# Fitting a minibinder to a response regulator

The starting design is a helical minibinder of 66 residues, and the prediction cannot say with confidence where it sits on its target, a response regulator transcription factor from Opitutaceae. The target sequence given here may be just one domain of that protein.

Target: MVEEPTNALWRVLIVEDDAMLASLLARAIQREDDLALLGIASSLAEANKLIITAPPELVLLDLSLGRGPDAESGWRLLETWPAALPKPHWIVVTGQPETAHLRRALDLELGGYVTKSEPFETLLAALREVREGRQYYSSGALRLLVEKPAAAPGLGQLTPRERDVLRAAGDGLSVRQTAARLGLSENTVKTHRKSLMAKLDLHDAVAVARYALAAGLSVGHG

Starting binder: MDEDEEMVKGLSLADLQFILSVINALEKMGASKEEIEEAYKKLFKLFAAYVKVVDKYVEEQKKKNQ

This is the structural model for those sequences.
């Protein structure tokens, strides 16, 4: 394993599909004396184009890229990293913390893992620790190993189809749009909505939409 | 596609809260007042679009679930 000189600039690739967040992260990176922005990728396709041109030293990786039918898992970038390119340091930044993802990051000995439920200063700390050759797993993330996954109440009771219907509601899709995405009839989607509402103790469509949005259910497929 | 729907595609309330924390941190890191004001204007526009899209979806579901 080759250590980089401490005075070298690390080129950072931001993999984040929200343009405003990505721009703000880029500005924060550019204010760090030992970091340089390589670029922003809002999709795996964009990320793959950038890394071939100039491989980064550090990747800020959102595990969930996009919403709806085009959603992608950030894990795919790590899984498909070209063998011919040097491996970067990885810091996972996730809005949907799950024990399985954290366990995977630990098993792979990734540089860092932080959540979007924690203030940005936590990500800054991770950047600095990883730059100094250490690992940084935030305290909020590590609590997942001691506690049951912090899912919205009742999510474990849903069938896979009910979760798909709830996720579509969180993405803002109508019943018709949900039916089209999932290859189901509108009546079948309505039946799934009634079932998930009963399981989650939700009493109307407003509550379903608010529950899905509050839970951030547009998670990656990794 | 509605401009508001495209603007907030894939966002949650938690994402908006994280964006706010980044803006606050940039201010502490010495970003100019102009830069910070522009960022807050964008965040307010984004939040307003988010609320409109959620409200529209809720009203449409009330009609269909009647």
């Amino acid at each position: 394993m080759v250590e980089e000189p401490t005075n070298a600039l690390w080129r950072v690739l931001i993999v984040e599909d929200d343009a405003m967040l990505a721009s703000l992260l880029a500005r924060a990176i550019q204010r760090e004396d030992d970091l340089a922005l390589l670029g922003i990728a809002s999709s795996l396709a964009e990320a793959n184009k950038l890394i071939i041109t100039a491989p980064p030293e550090l990747v800020l990786l959102d595990l969930s890229l996009g919403r709806g039918p085009d959603a992608e898992s950030g894990w795919r970038l790590l899984e498909t990293w070209p063998a011919a390119l040097p491996k970067p340091h990885w810091i996972v930044v996730t809005g949907q913390p799950e024990t399985a993802h954290l366990r995977r990051a630990l098993d792979l000995e990734l540089g860092g893992y932080v959540t979007k439920s924690e203030p940005f200063e936590t990500l800054l700390a991770a950047l600095r620790e990883v730059r100094e050759g250490r690992q940084y797993y935030s305290s909020g993330a590590l609590r997942l190993l001691v506690e049951k996954p912090a899912a919205a109440p009742g999510l474990g009771q849903l069938t896979p189809r009910e979760r798909d219907v709830l996720r579509a509601a969180g993405d803002g899709l109508s019943v018709r749009q949900t039916a089209a995405r999932l290859g189901l009839s509108e009546n079948t989607v309505k039946t799934h909505r009634k079932s998930l509402m009963a399981k989650l103790d939700l009493h109307d469509a407003v509550a379903v939409a608010r529950y899905a949005l509050a839970a951030g259910l547009s998670v990656g497929h990794g | 596609m509605d401009e508001d729907e495209e603007m907030v595609k894939g966002l949650s309330l938690a994402d908006l809260q994280f964006i706010l924390s980044v803006i606050n941190a940039l201010e502490k890191m010495g970003a100019s007042k102009e830069e910070i004001e522009e960022a807050y204007k964008k965040l307010f526009k984004l939040f307003a679009a988010y609320v409109k899209v959620v409200d529209k979806y809720v009203e449409e579901q009330k009609k269909k679930n009647q």

Every structure and every effect on binding below is a computed estimate, and nothing has been measured. Each design is made from the best one so far, called the baseline, and compared with it.

## Helix 2 and its neighbours

S21T adds a methyl group to the binder's Ser21 in helix 2, whose partners on the target are unknown. Would you call it a gain or a loss for binding? A loss, the prediction suggests, so serine stays. Threonine branches close to the backbone and generally suits helices poorly, which may contribute, but there is no reliable complex to inspect.

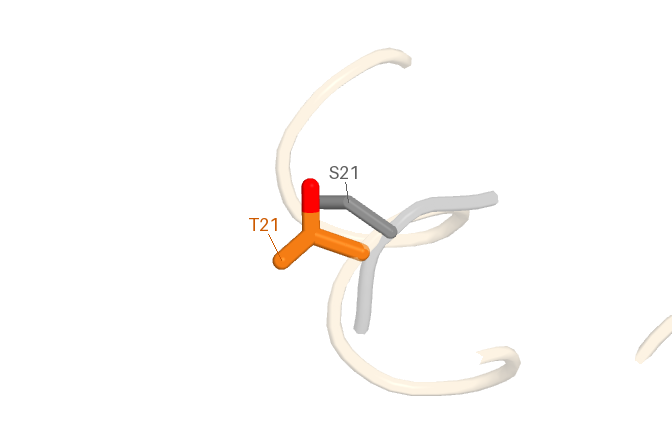
S21T has no target residue near enough to draw; close-ups show the old side chain in gray, the new one in orange and target residues in blue. The close-ups each come from a single predicted structure, whose polar contacts are dashed; the description keeps to bonds found in a majority of the models.

Y50W exchanges the binder's Tyr50, in helix 3, for a larger aromatic residue. Which way does predicted binding move? Nowhere much; it stays about flat. The binder still has no settled position, and the substitution is not kept.

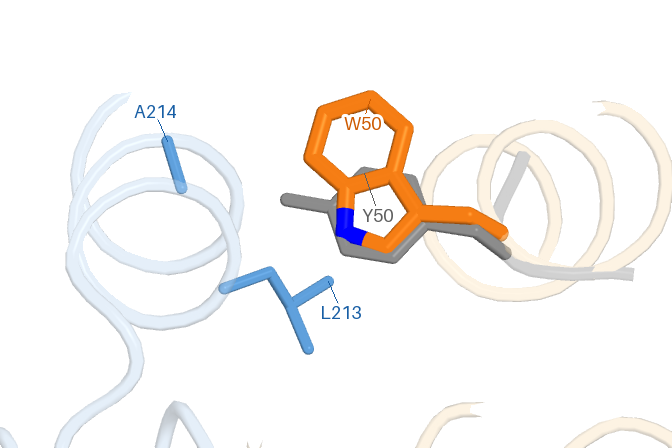
Y50W is shown with target Leu213 and Ala214.

F18Q replaces the hydrophobic ring of the binder's Phe18, in helix 2, with a polar amide. Is this a stronger binder than the baseline, or a weaker one? A weaker one, as modelled. The ring may offer useful nonpolar surface, though neither design is placed firmly enough to show where.

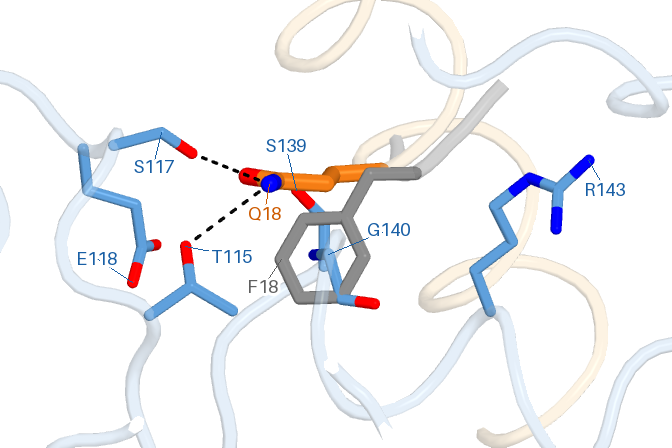
F18Q is shown with target residues including Thr115, Ser117 and Glu118.

F18L/V54A/K62E puts leucine at that same position, while shortening the binder's Val54 and reversing the charge of its Lys62 in helix 3. How well is this design expected to bind? Probably less well than before. Its position remains uncertain, and the loss cannot be assigned to any one substitution.

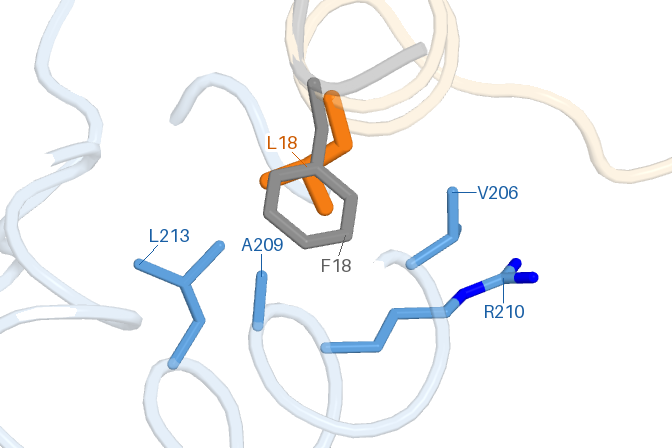
F18L is shown with target Val206, Ala209, Arg210 and Leu213.

V22F/G30W/Y57A adds rings at the binder's Val22 in helix 2 and Gly30 in the following loop, and removes one from Tyr57 in helix 3. Do you think this pushes predicted affinity up or down? Down. The new bulk could crowd the fold, but there are no trustworthy contacts against which to check that idea.

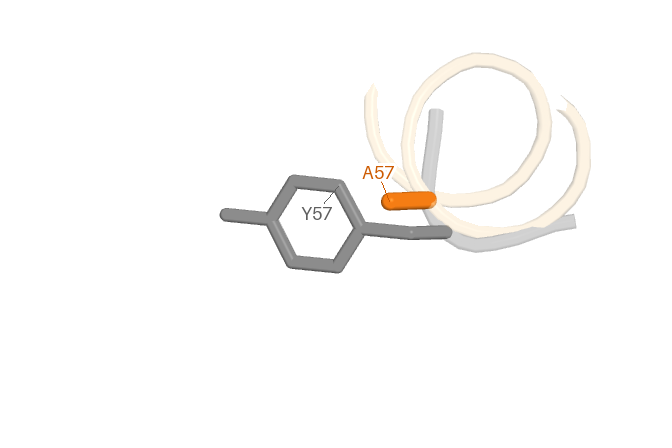
Y57A is shown with no target residue close enough to draw.

F18Y keeps the ring of the binder's Phe18 and adds a hydroxyl at its tip. Is that a gain or a loss? A predicted loss, again without a dependable placement. Glutamine and tyrosine have now each fared worse as single substitutions, suggesting that this position dislikes a polar tip on its side chain.

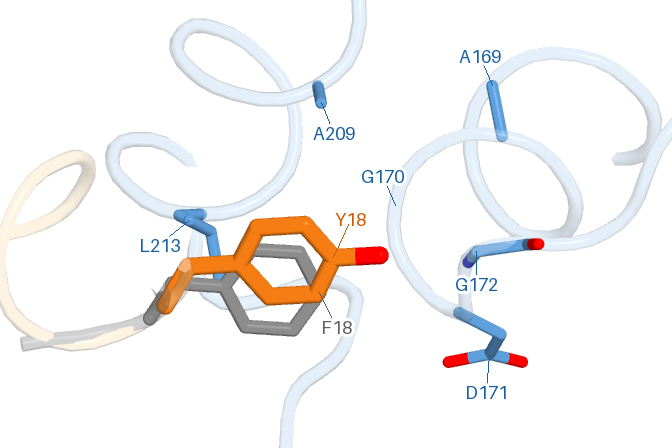
F18Y is shown with target residues including Ala169, Asp171, Ala209 and Leu213.

## Helix 3 and the connecting loop

Y57A now comes alone, cutting the binder's Tyr57 in helix 3 back to a methyl group. In which direction does binding go? In the prediction it hardly moves, and the complex stays ill defined. The earlier loss with V22F/G30W/Y57A therefore probably involves one or both added rings, or the combination as a whole.

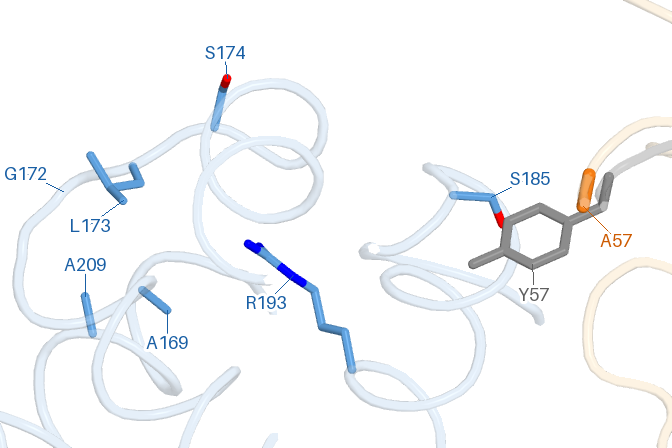
Y57A is shown with target residues including Ala169, Gly172, Arg193 and Ala209.

G30D gives the binder's flexible Gly30, between helices 2 and 3, a short acidic side chain. Which describes the result better, stronger or weaker? Neither; it is predicted to bind about equally. The loop seems able to do without glycine, but no reliable contact emerges and the baseline is unchanged.

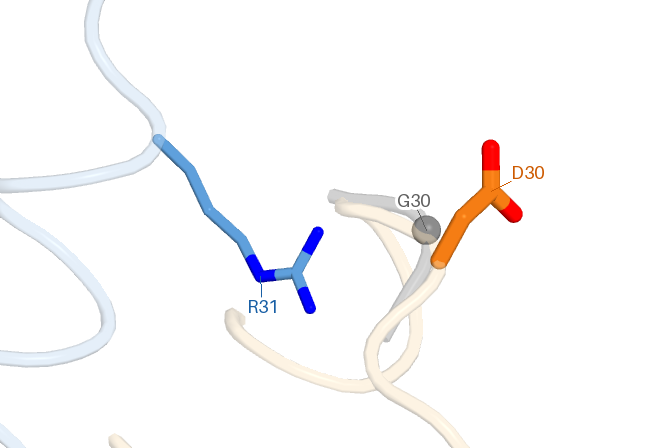
G30D is shown with target Arg31.

A39M extends the binder's small Ala39, in helix 3, into a long, flexible, nonpolar side chain. How well does the binder hold on afterward? Probably about as well as before, by the computed estimate. The extra hydrophobic surface does not settle it on the target, and alanine stays.

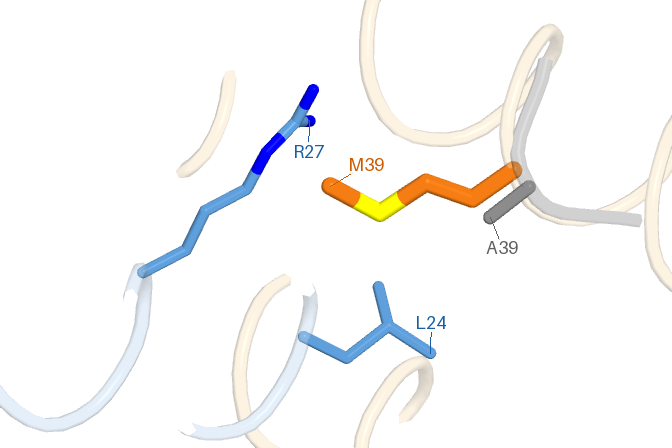
A39M is shown with target Leu24 and Arg27.

F18E/G30Q/Q61E places acids at the binder's Phe18 in helix 2 and Gln61 in helix 3, with glutamine in the loop. Would you expect affinity to go up or down? The prediction says down. No contacts can be trusted here. A charge at position 18 fits the earlier trouble with polar tips, although the other substitutions may share the blame.

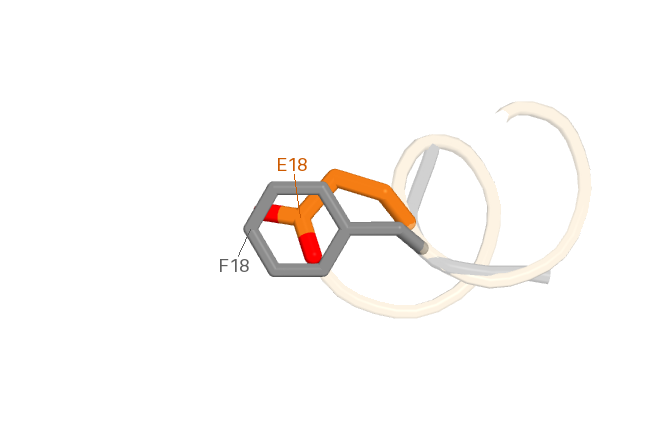
F18E is shown with no target residue within drawing distance.

## Along helices 2 and 3

D15A removes the negative charge of the binder's Asp15, early in helix 2. The baseline is still the starting design, so this residue has no known partner. Is the change a gain or a loss, in your view? Seemingly a loss in modelled binding. Alanine usually suits a helix, so the acid may be doing something useful, but the uncertain placement cannot reveal what.

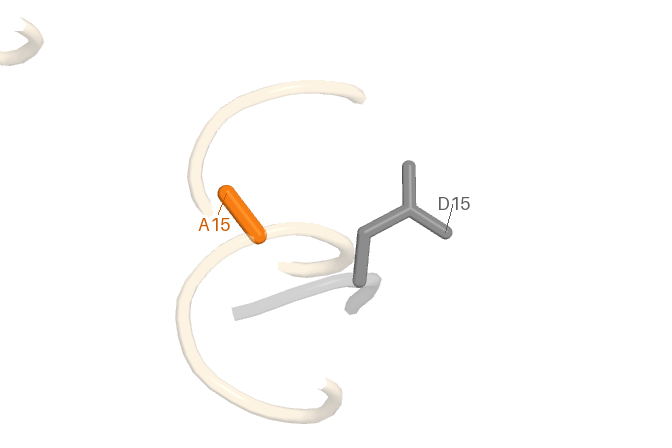
D15A is shown with no target residue near enough to include.

I19M trades the binder's branched Ile19 in helix 2, likewise without known partners, for an unbranched side chain of similar size. Which way does predicted binding move? Upward, and this design becomes the baseline. The binder now takes a definite position, with Met19 resting against Met20, Leu21 and Leu24 on a target helix. Methionine's reach and flexibility plausibly let it fit this hydrophobic patch better than the stiffer isoleucine can.

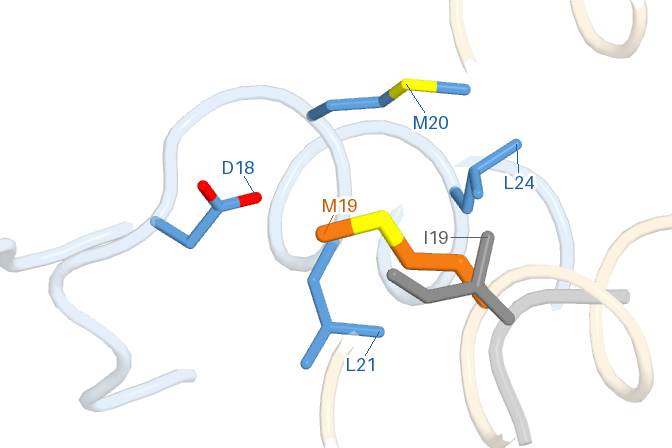
I19M is shown with target Asp18, Met20, Leu21 and Leu24.

K41E reverses the charge of the binder's Lys41, a helix 3 residue that makes no lasting contact with the target. Is the result a stronger binder or a weaker one? A stronger one in the prediction, and K41E is carried forward with I19M. Glu41 has no regular partner on the target either, so contacts do not explain the gain. An effect on overall charge or on the binder's own helix is possible.

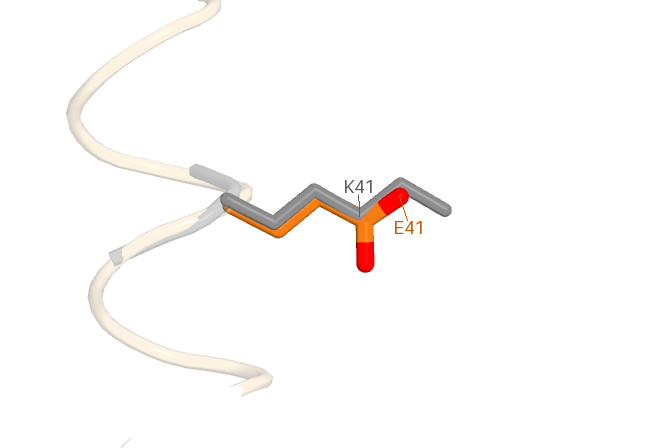
K41E is shown with no target residue close enough to draw.

## The target surface around Leu24 and Lys116

M19R puts a long, positively charged side chain in place of the binder's Met19, which lies against target Met20, Leu21 and Leu24. How well is this design expected to bind? Far less well than the baseline, so methionine stays. The binder no longer has a clear position on the target. The likely reason is the cost of burying a charge among nonpolar groups. Taken together, isoleucine, methionine and arginine suggest that this site needs both hydrophobic character and a suitable shape.

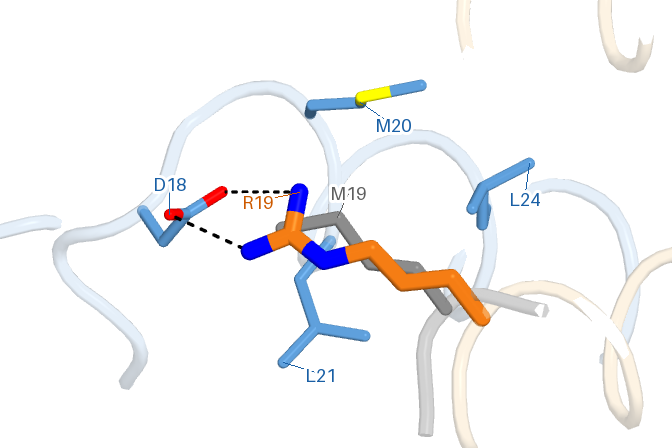
M19R is shown with target Asp18, Met20, Leu21 and Leu24.

A39L enlarges the binder's Ala39 in helix 3, which only grazes target Met20 and Leu24. In your opinion, does it push affinity up or down? Up, as computed, and leucine joins the baseline. Leu39 presses against target Leu24 and Arg27, probably filling space that alanine leaves open; the stalk of an arginine offers nonpolar surface too. Methionine made little difference here earlier, but in a binder with no settled position, so the contrast may reflect the background as much as side chain shape.

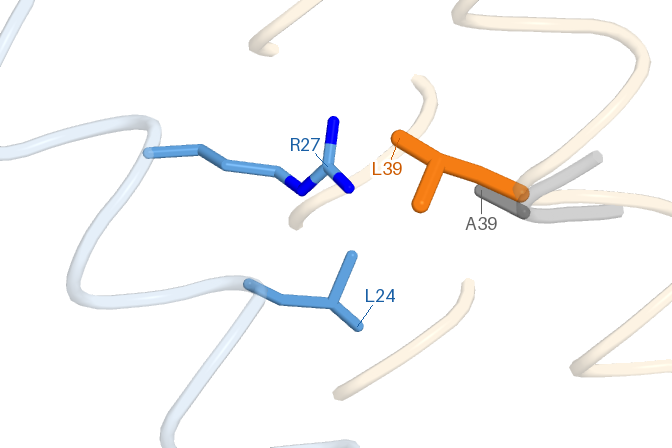
A39L is shown with target Leu24 and Arg27.

A14V/F18W/F44A enlarges two binder residues in helix 2 and shrinks one in helix 3. Beforehand, Ala14 just brushes target Lys116, Phe18 sits among target Leu21, Val93, Lys116 and Phe120, and Phe44 has no consistent contact with the target. Is the combination a gain or a loss? A predicted gain, and all three substitutions enter the baseline.

Val14 now leans on target Lys116. Trp18 keeps the partners of phenylalanine, reaches target Leu25 and Leu123 as well, and forms a hydrogen bond to the backbone of target Glu118. Elsewhere, the binder's Ser21 loses its packing against target Pro119, and its Met29 loses a backbone hydrogen bond to target Arg31. Tryptophan plausibly fills the pocket better, offering a hydrogen bond from the side of its ring while its far end, unlike those of tyrosine and glutamine, stays nonpolar. No design isolates F18W, however, so the credit belongs to the set.

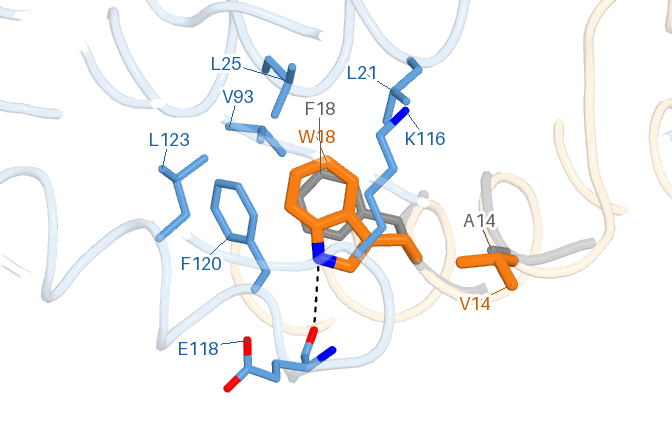
F18W and A14V are shown with target Leu21, Leu25, Val93, Lys116, Glu118, Phe120 and Leu123.

## The two ends of helix 3

K64R keeps the positive charge of the binder's Lys64, which forms a hydrogen bond from the end of helix 3 to the backbone of target Gly172. Where does predicted binding go? It stays roughly level, and lysine is retained. Arg64 finds no lasting partner, and packing is also lost between binder Tyr57 and target Leu213, and between binder Val58 and target Arg210. That these losses cost so little suggests that this end of the interface bears little of the load.

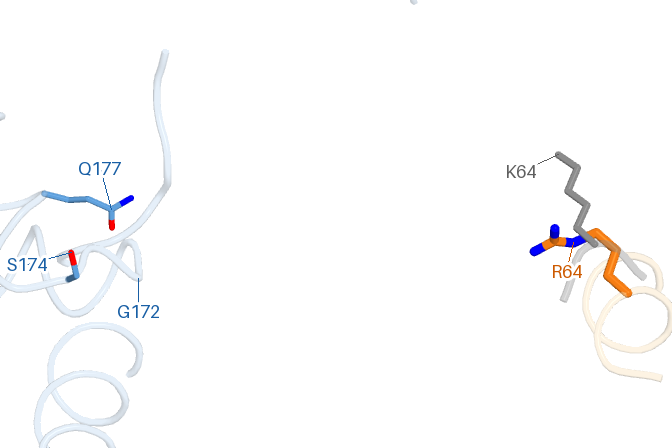
K64R is shown with target Gly172, Ser174 and Gln177.

E35H puts a mostly neutral ring in place of the binder's Glu35, which forms salt bridges from the start of helix 3 to target Arg27 and Arg31. Is this binder stronger or weaker than the baseline? It is predicted to be far weaker, so glutamate stays. The design can no longer be placed reliably on the target. Histidine presumably cannot stand in for a negative charge held between two arginines, a pairing that may help orient the whole binder.

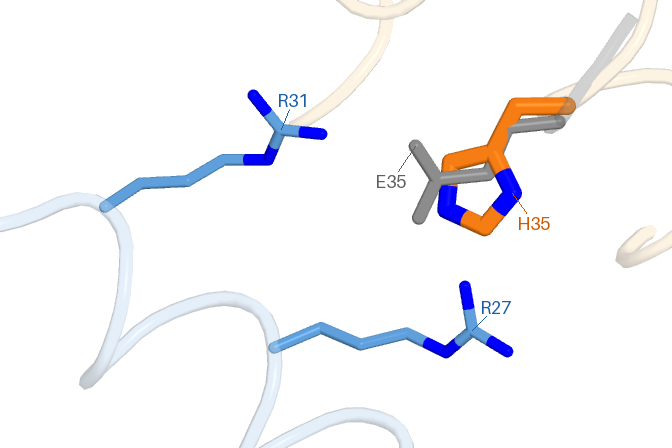
E35H is shown with target Arg27 and Arg31.

## The whole interface

The best design overall carries A14V/F18W/I19M/A39L/K41E/F44A. It is predicted to bind far better than the starting design, and its interface is modelled with confidence.

Final binder: MDEDEEMVKGLSLVDLQWMLSVINALEKMGASKEEIEELYEKLAKLFAAYVKVVDKYVEEQKKKNQ

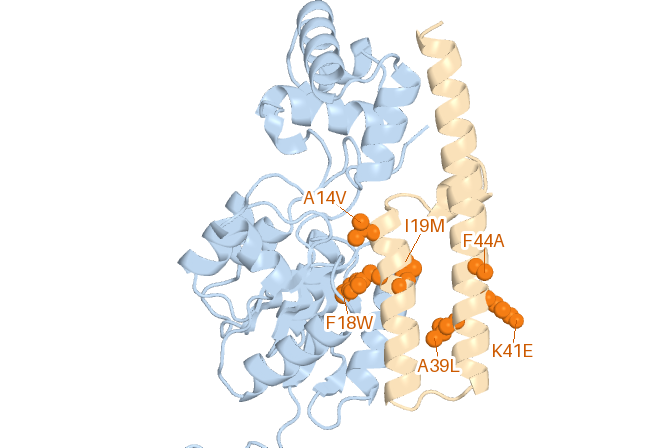
The final complex is shown with the target in pale blue, the binder in pale orange and the side chains that differ from the start as orange spheres.

So what does this target want from a binder? The predictions favor a hydrophobic face on helix 2. The clearest evidence is for a flexible, nonpolar methionine at binder position 19, against target Met20, Leu21 and Leu24. Beside it, position 18 appears to suit a large aromatic residue in the pocket around target Val93 and Phe120, although tryptophan's advantage is seen only together with Val14 and Ala44. Leucine at binder position 39 extends the packing over target Leu24 and Arg27. The binder's Val22, Ile23, Leu26 and Met29 complete this face in the model, but none is tested alone.

Around that core, the predictions favor acids facing the target's basic residues: above all binder Glu35, paired with target Arg27 and Arg31, and also binder Asp15, which forms a salt bridge with target Lys116 in the final complex. They prefer serine to threonine at binder position 21, which ends up hydrogen bonded to the backbone of target Phe120, and glutamate to lysine at position 41, for reasons the contacts leave open. The far end of helix 3, lying near target Gly172, Val206 and Leu213, seems more forgiving.

The changes to avoid, by these predictions, are a polar tip at binder position 18, removal of the acid at 15 and, most of all, a positive charge at 19 or the loss of the acid at 35.